# Side-chain swaps in a minibinder against a DUF4287 protein

The starting design is a 63-residue minibinder that rests two helices against its target, a DUF4287 domain-containing protein from Streptomycetaceae.

Target sequence: MTATAPHGPASYFPSIEKKYGRPIAEWKDLVRASPLTRHMQLVAWLKSEYGLGHGHANALVAHTLAEHTQSTGNAEGTGNAEGSAAV

Starting binder: SSNDNKIIIIKLRLTFIRRIFYVTLILDKLLGEDSKEAEKLEDQIAQALEDELERKIAAAKAQ

The predicted pose of the binder on its target:
């Protein structure tokens, strides 16, 4: 029952929702709507605009970019890579 | 083939995202989360890693 806790950005999500009072889905929408494309630009933007701690912003951006990358791979005809956490 | 290249590129991007995430965590622990030195170094490393990623993607597409 310990498969997810230490392994990546998603382990931060409960504390993010608790501290800032906003669901992860809304945070992901904000990141996806941003015109910024680079990881550290998005992190700095979340910190300056929404007051996120550095680790929380880092986790949100990393997760959102990884999720987008997996979706883009699916949409570009790489096959059904939806469970690609195992990849 | 084209499908193999796309799978390789996806794996490259995911590996890159993991590397930046953990580099940021490590530097924050070593230098302090509010440290401007840590943020500057993180930005420089992230920029270098993203440039490396783009080079690897270009090489994969050329194959």
């Amino acid at each position: 029952m310990t498969a997810t806790a230490p392994h990546g950005p998603a382990s931060y999500f409960p504390s993010i929702e608790k501290k800032y009072g906003r669901p992860i889905a809304e945070w992901k929408d904000l990141v996806r709507a941003s015109p910024l494309t680079r990881h550290m630009q998005l992190v700095a933007w979340l910190k300056s605009e929404y007051g996120l701690g550095h680790g929380h912003a880092n986790a949100l951006v990393a997760h959102t970019l990884a999720e987008h990358t997996q979706s883009t791979g699916n949409a570009e005809g790489t096959g059904n890579a939806e469970g690609s956490a195992a990849v | 083939s084209s499908n193999d290249n796309k799978i390789i590129i996806i794996k490259l991007r995911l590996t890159f995202i993991r590397r930046i995430f953990y580099v940021t965590l490590i530097l924050d622990k070593l230098l302090g989360e509010d440290s401007k030195e840590a943020e500057k170094l993180e930005d420089q490393i992230a920029q270098a890693l993203e440039d490396e990623l783009e080079r690897k993607i270009a090489a994969a597409k050329a194959q």

On the binder's first helix, I10, R13, L14 and I17 follow the target's helical surface from A62 to G73, while F21 sits by target P9, Y12 and N58. The second helix offers glutamates to target K47, H54 and R38. All structures and binding effects here are computed predictions, not measurements.

## Step 1: I17Y and T24V

Binder I17 touches target A62, L65 and A66, and binder T24 touches target N58. Do these swaps make the binder stickier?

Result: No, it is predicted to be about equally sticky. The pose shifts, and the tyrosine keeps target L65 and A66 while the valine keeps N58. Neither swap is retained.

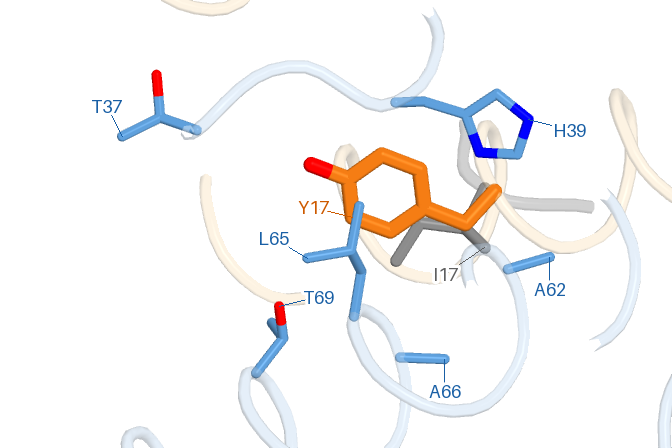
I17Y, with the old side chain gray, the new one orange, and target residues including A62, L65 and A66 blue. Throughout, dashed lines are the polar contacts of just the one model drawn; some don't hold up in repeat predictions, and the text doesn't count them.

## Step 2: I17W

Does tryptophan, replacing isoleucine on that same nonpolar patch, leave affinity intact?

Result: No, predicted affinity drops, and the binder cannot be placed reliably. The double ring may be too bulky here.

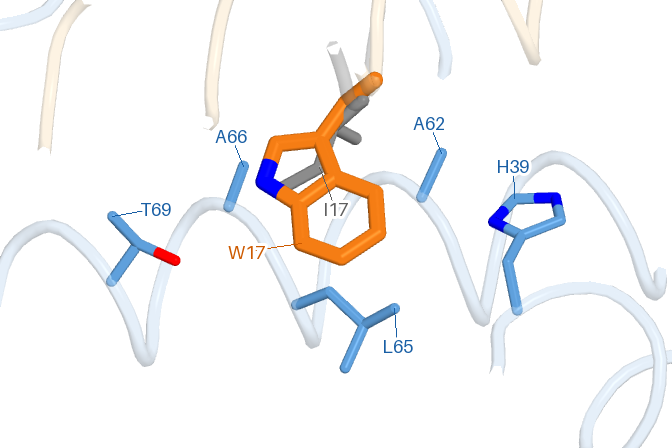
I17W laid onto the earlier design's pose, near target A62, L65 and A66.

## Step 3: I7V, I10R and A46L

Binder I7 has no lasting contact, I10 meets target G73, and A46 grazes target M40. Is binding increased, decreased or unchanged?

Result: Decreased, in the prediction. Without a trustworthy pose, no single swap can be blamed.

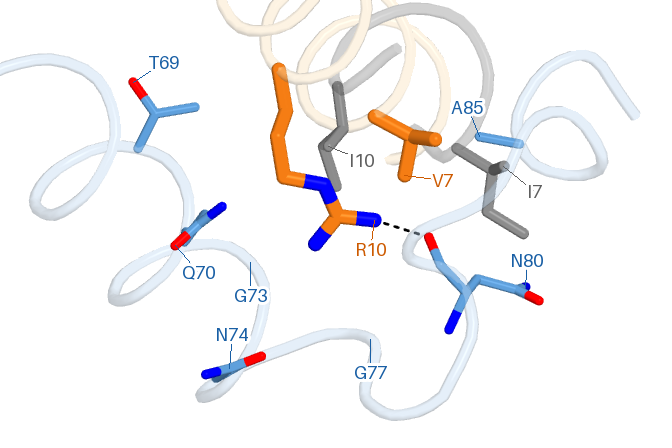
I10R and I7V near target T69, Q70 and G73.

## Step 4: L14S and E42K

Binder L14 lies against target A66, T69 and Q70, while binder E42 hydrogen-bonds to target H54. Does this variant bind better?

Result: No, modelled binding is worse, and the pose is uncertain. Losing leucine's nonpolar surface is a plausible cause, though the lysine may contribute.

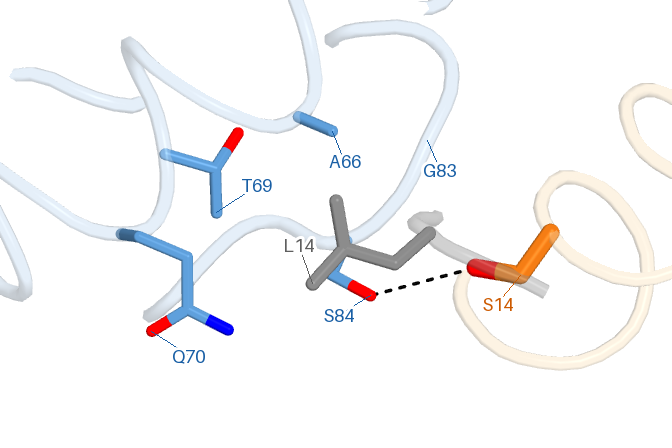
L14S near target A66, T69 and Q70.

## Step 5: E42R

Would reversing the charge of binder E42, the hydrogen-bond partner of target H54, help or hurt?

Result: It is predicted to help. In a shifted pose, arginine keeps that bond and also lies against the histidine, which may outweigh its closeness to the target's positive K47. E42R is carried forward.

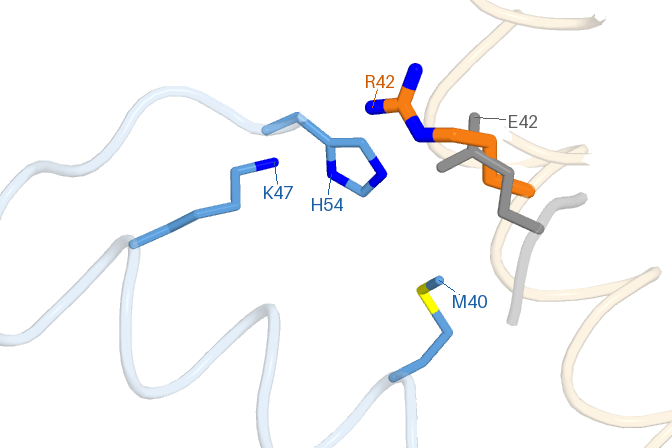
E42R near target M40, K47 and H54.

## Step 6: R13K and D43L

Binder R13 rests on target T69, and binder D43 brushes target M40. Do these swaps make the binder stickier?

Result: Yes, it is computed to be stickier, and both are kept. The contacts are unchanged and do not explain the gain, although leucine may suit a methionine neighbour better than aspartate does.

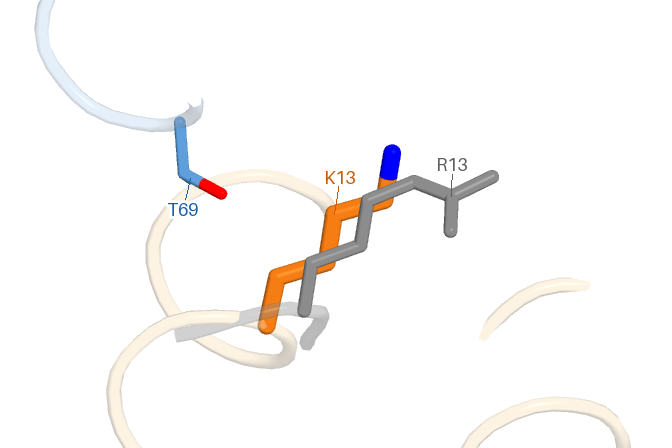
R13K beside target T69.

## Step 7: R42F

Binder R42 bonds to and leans on target H54. Does phenylalanine leave affinity intact?

Result: No, predicted affinity drops sharply. The ring meets target M40 and N58 instead, the pose moves, and binder F21 loses target N58 and A62. Leaving the histidine without a partner at this position may be part of the cost.

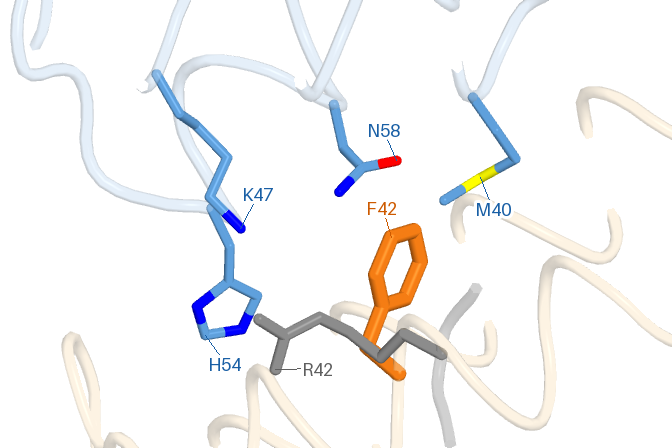
R42F near target M40, K47, H54 and N58.

## Step 8: I10N and F21G

Binder I10 touches target T69 and G73. Binder F21 nestles among target G8, P9, N58, A59 and A62. Does binding increase, decrease or stay unchanged?

Result: Predicted binding decreases greatly, with no dependable pose. Glycine probably empties the ring's niche and loosens the helix, but its effect is not separated from I10N.

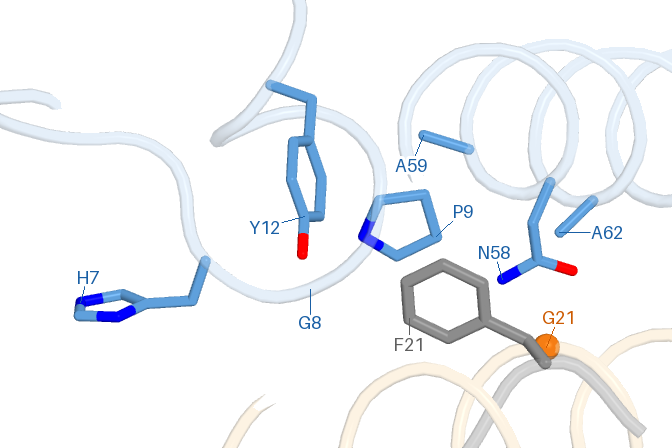
F21G near target G8, P9, Y12 and N58.

## Step 9: K6T and A46W

In the best design so far, K6 has no stable contact and A46 sits on target M40. Does the binder bind better with these swaps?

Result: No, it is expected to bind far worse. Tryptophan reaches target H39, M40, V43 and H54, but binder D28 loses that histidine and F21 loses its backbone bond to target N58. The threonine stays disengaged. Crowding by the ring is one possible cause.

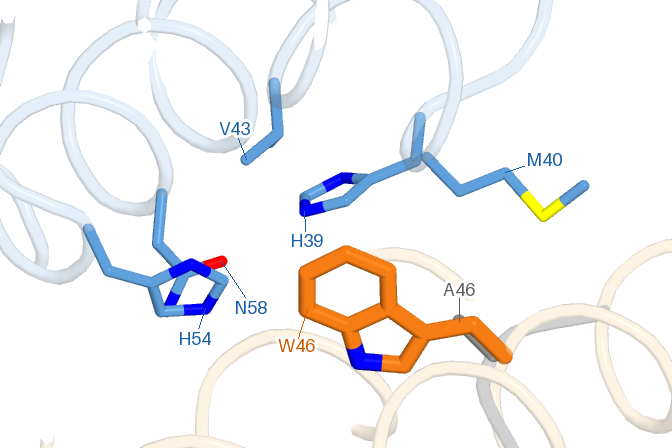
A46W among target H39, M40, V43 and H54.

## Step 10: N3L, I20V and R42F

Binder N3 has no regular partner, I20 touches target H39, and R42 holds target H54. Would these swaps help or hurt?

Result: They help, by prediction, and all three are carried forward. The pose shifts, the valine only skims target H39 and N58, and the leucine stays clear. Phenylalanine now covers target H54 as well as M40 and N58, and binder D28 hydrogen-bonds to that histidine. Since R42F alone fares badly, its companions matter; perhaps the smaller valine lets the helices settle differently.

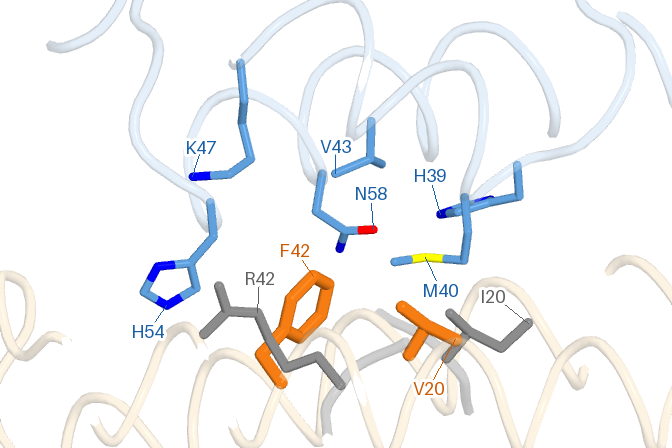
R42F and I20V near target H39, M40, H54 and N58.

## Step 11: I10N and E39S

Binder I10 touches target T69. Binder E39 forms a salt bridge with target K47 and leans on H54. Do these swaps make the binder stickier?

Result: No, it is modelled as much less sticky. Both positions keep their neighbours, but serine offers the lysine only a hydrogen bond. Lost charge pairing, lost nonpolar surface or both could be responsible.

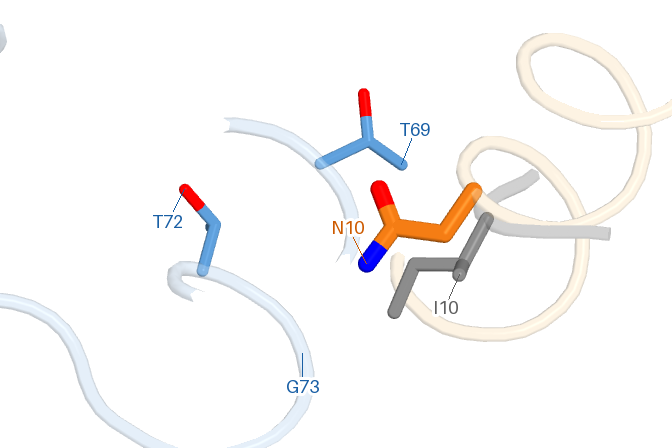
I10N near target T69, T72 and G73.

## Step 12: E50G and E54R

Binder E50 lies along target R38, H39 and M40, hydrogen-bonding to the backbone of the latter two. Binder E54 pairs with target R38. Does affinity stay intact?

Result: No, computed affinity falls steeply. The pose shifts and those contacts vanish, leaving both positions near target V87. The positive arginine and the backbone beside it appear to favor acidic partners.

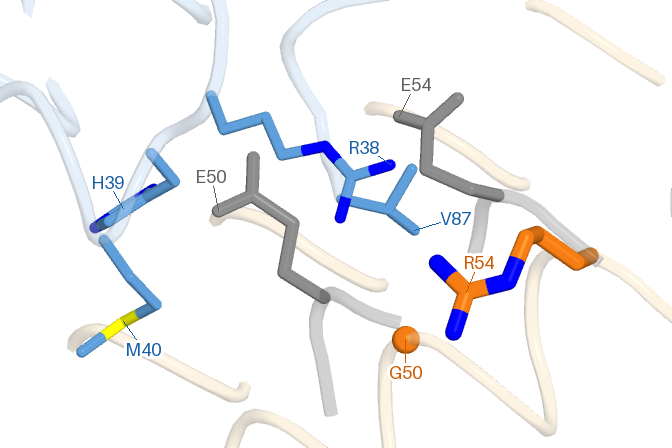
E50G and E54R with target R38, H39, M40 and V87.

## Step 13: L14M

Binder L14 rests on target A66 and T69. With methionine, is binding increased, decreased or unchanged?

Result: Greatly decreased, according to the prediction. Methionine touches the same residues, so the contacts do not explain it. Leucine's branched, less flexible shape may matter.

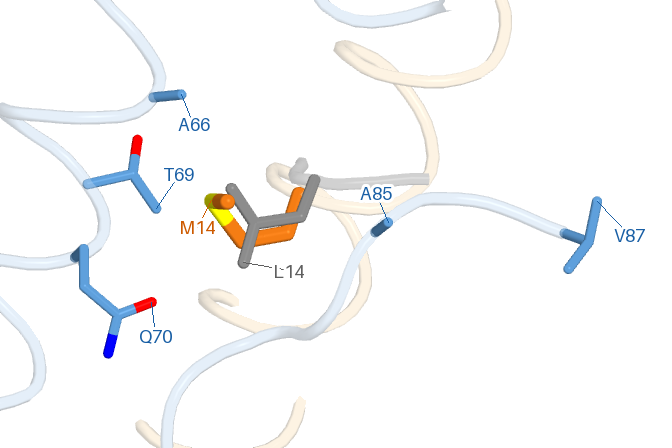
L14M near target A66, T69 and Q70.

## Step 14: A38G, E39D and Q47S

Binder A38 and Q47 graze target H54 and M40 respectively, while binder E39 pairs with target K47. Does this variant bind better?

Result: No, predicted binding is far worse. Aspartate keeps the salt bridge and adds a hydrogen bond to target H54, so the contacts offer little explanation. All three replacements favor helices less, which may destabilize the second helix.

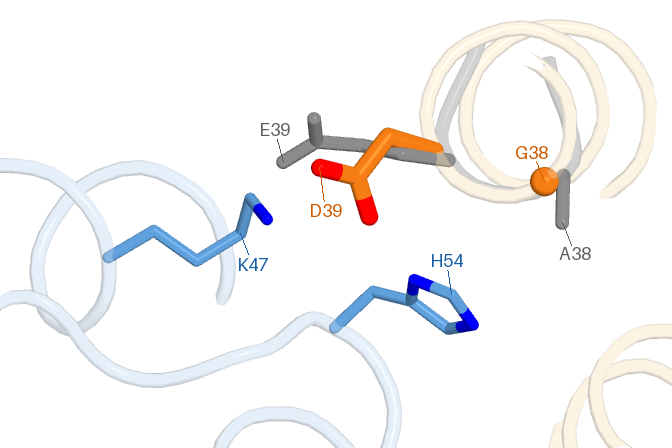
E39D and A38G near target K47 and H54.

## Step 15: K6W, K13Y and I17Q

Binder K6 touches target E76, K13 touches target T69, and I17 covers target A62, L65 and A66. Would these swaps help or hurt?

Result: They hurt badly in the model. None of the new residues makes firm contact, and binder L14 loses target A66 and T69 too. This stretch of helix seems to loosen from the target.

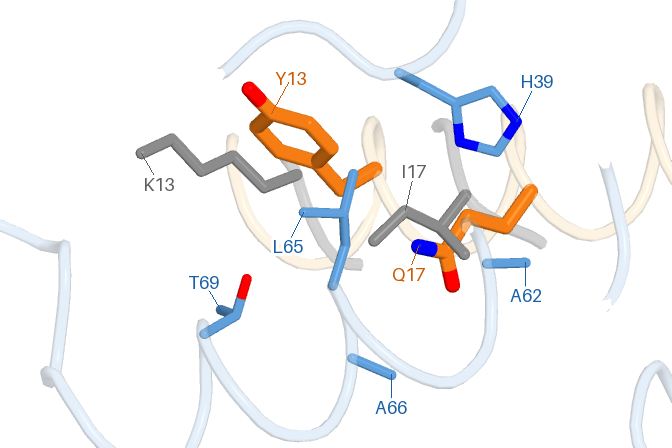
I17Q and K13Y near target A62, L65, A66 and T69.

## Step 16: K11A and I17Y

Binder K11 has no consistent contact, and I17 occupies the patch around target L65. Do these swaps make the binder stickier?

Result: No, it is predicted to be less sticky. Tyrosine keeps the patch, but binder D28 loses its bond to target H54. Both the background and the companion swap differ from step 1, so either could explain the contrast.

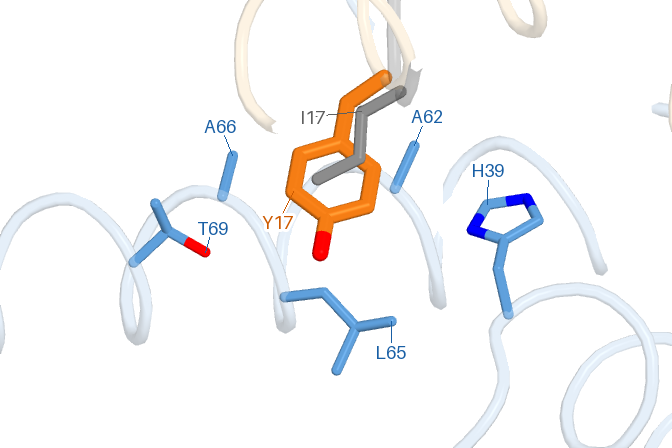
I17Y near target H39, A62, L65 and A66.

## Step 17: L14Q

Does replacing binder L14, on target A66 and T69, with glutamine leave affinity intact?

Result: No, expected affinity drops a long way. Glutamine only brushes target T69, which binder K13 also loses. A polar amide is probably a poor substitute for leucine's packing.

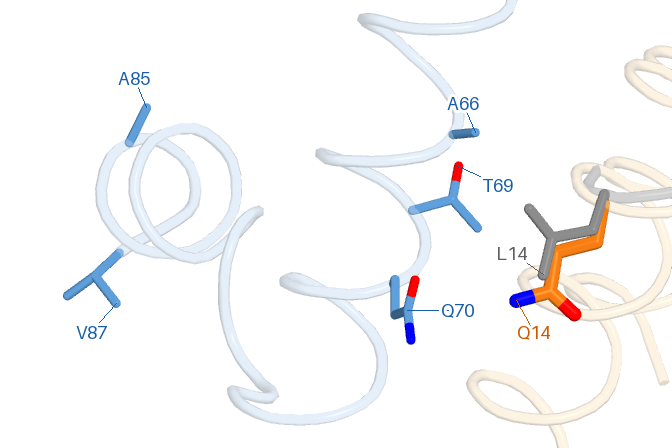
L14Q near target A66, T69 and Q70.

## Step 18: F42Y

Binder F42 sits among target M40, H54 and N58. Does adding a hydroxyl increase binding, decrease it or leave it unchanged?

Result: Computed binding decreases greatly. Tyrosine keeps those neighbours and hydrogen-bonds to target N58, but binder D28 and E39 lose target H54. Accommodating the hydroxyl apparently costs more than the bond returns.

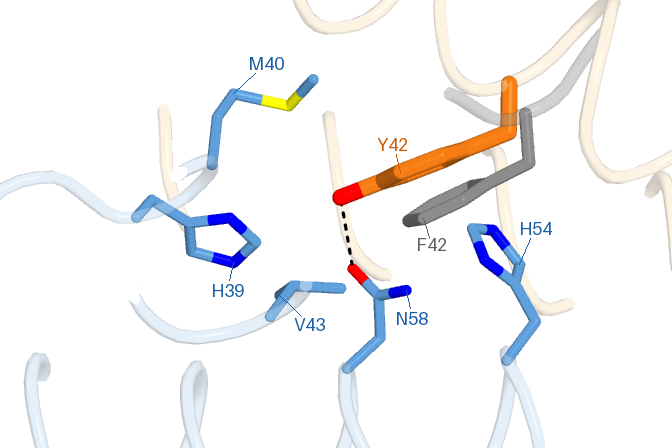
F42Y among target M40, H54 and N58.

## Step 19: E39D and F42Y

Binder E39 pairs with target K47, and both it and F42 touch target H54. Does the binder bind better with these swaps together?

Result: No, modelled binding is far worse. Aspartate keeps the salt bridge and bonds to target H54, while tyrosine adds target V43 and a bond to N58. These contacts do not explain the loss, though F42Y is costly even alone.

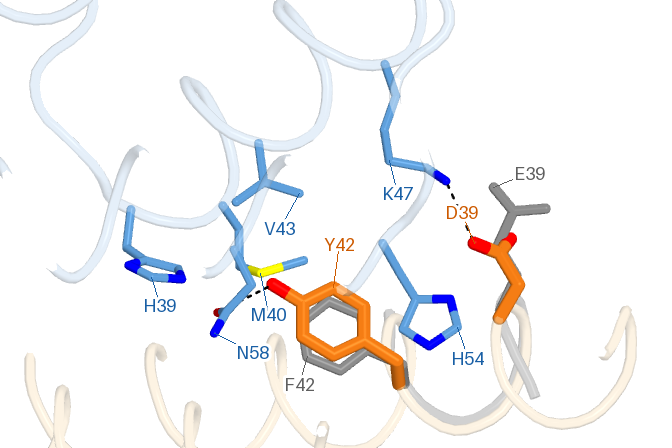
F42Y and E39D near target V43, K47, H54 and N58.

## The best design and what the target wants

The step 10 design ranks highest, with predicted binding far better than the start. It carries N3L, R13K, I20V, E42F (by way of arginine) and D43L.

Final binder: SSLDNKIIIIKLKLTFIRRVFYVTLILDKLLGEDSKEAEKLFLQIAQALEDELERKIAAAKAQ

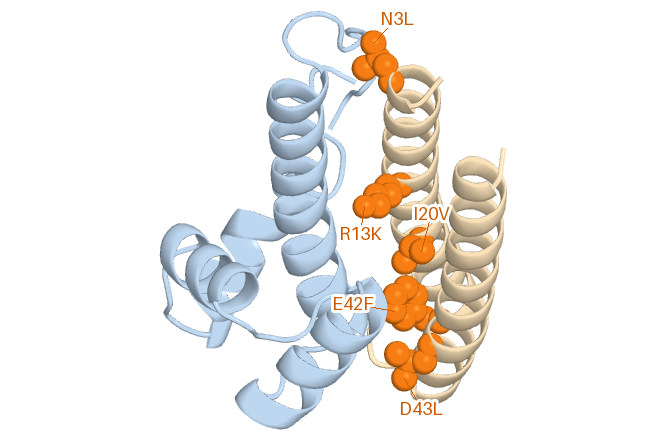
The final complex, with the target pale blue, the binder pale orange and side chains that differ from the start as orange spheres.

On the binder's first helix, the predictions favor a nonpolar ridge: I10 and L14 by target T69, I17 on target A62, L65 and A66, and F21 against target G8, P9 and Y12. Single swaps support leucine over methionine or glutamine at 14, and isoleucine over tryptophan at 17.

On the second helix, they favor glutamates at 39, 50 and 54, facing target K47, the H39 and M40 backbone, and R38 respectively, with a small residue at 46. That evidence comes from combined swaps. Binder position 42 favors phenylalanine when accompanied by N3L and I20V, and arginine without them.

The predictions argue against tyrosine at 42, oversized rings at 17 or 46, and combinations that put glycine or small polar residues in place of interface side chains. Extra contacts or hydrogen bonds alone are no assurance of better predicted binding.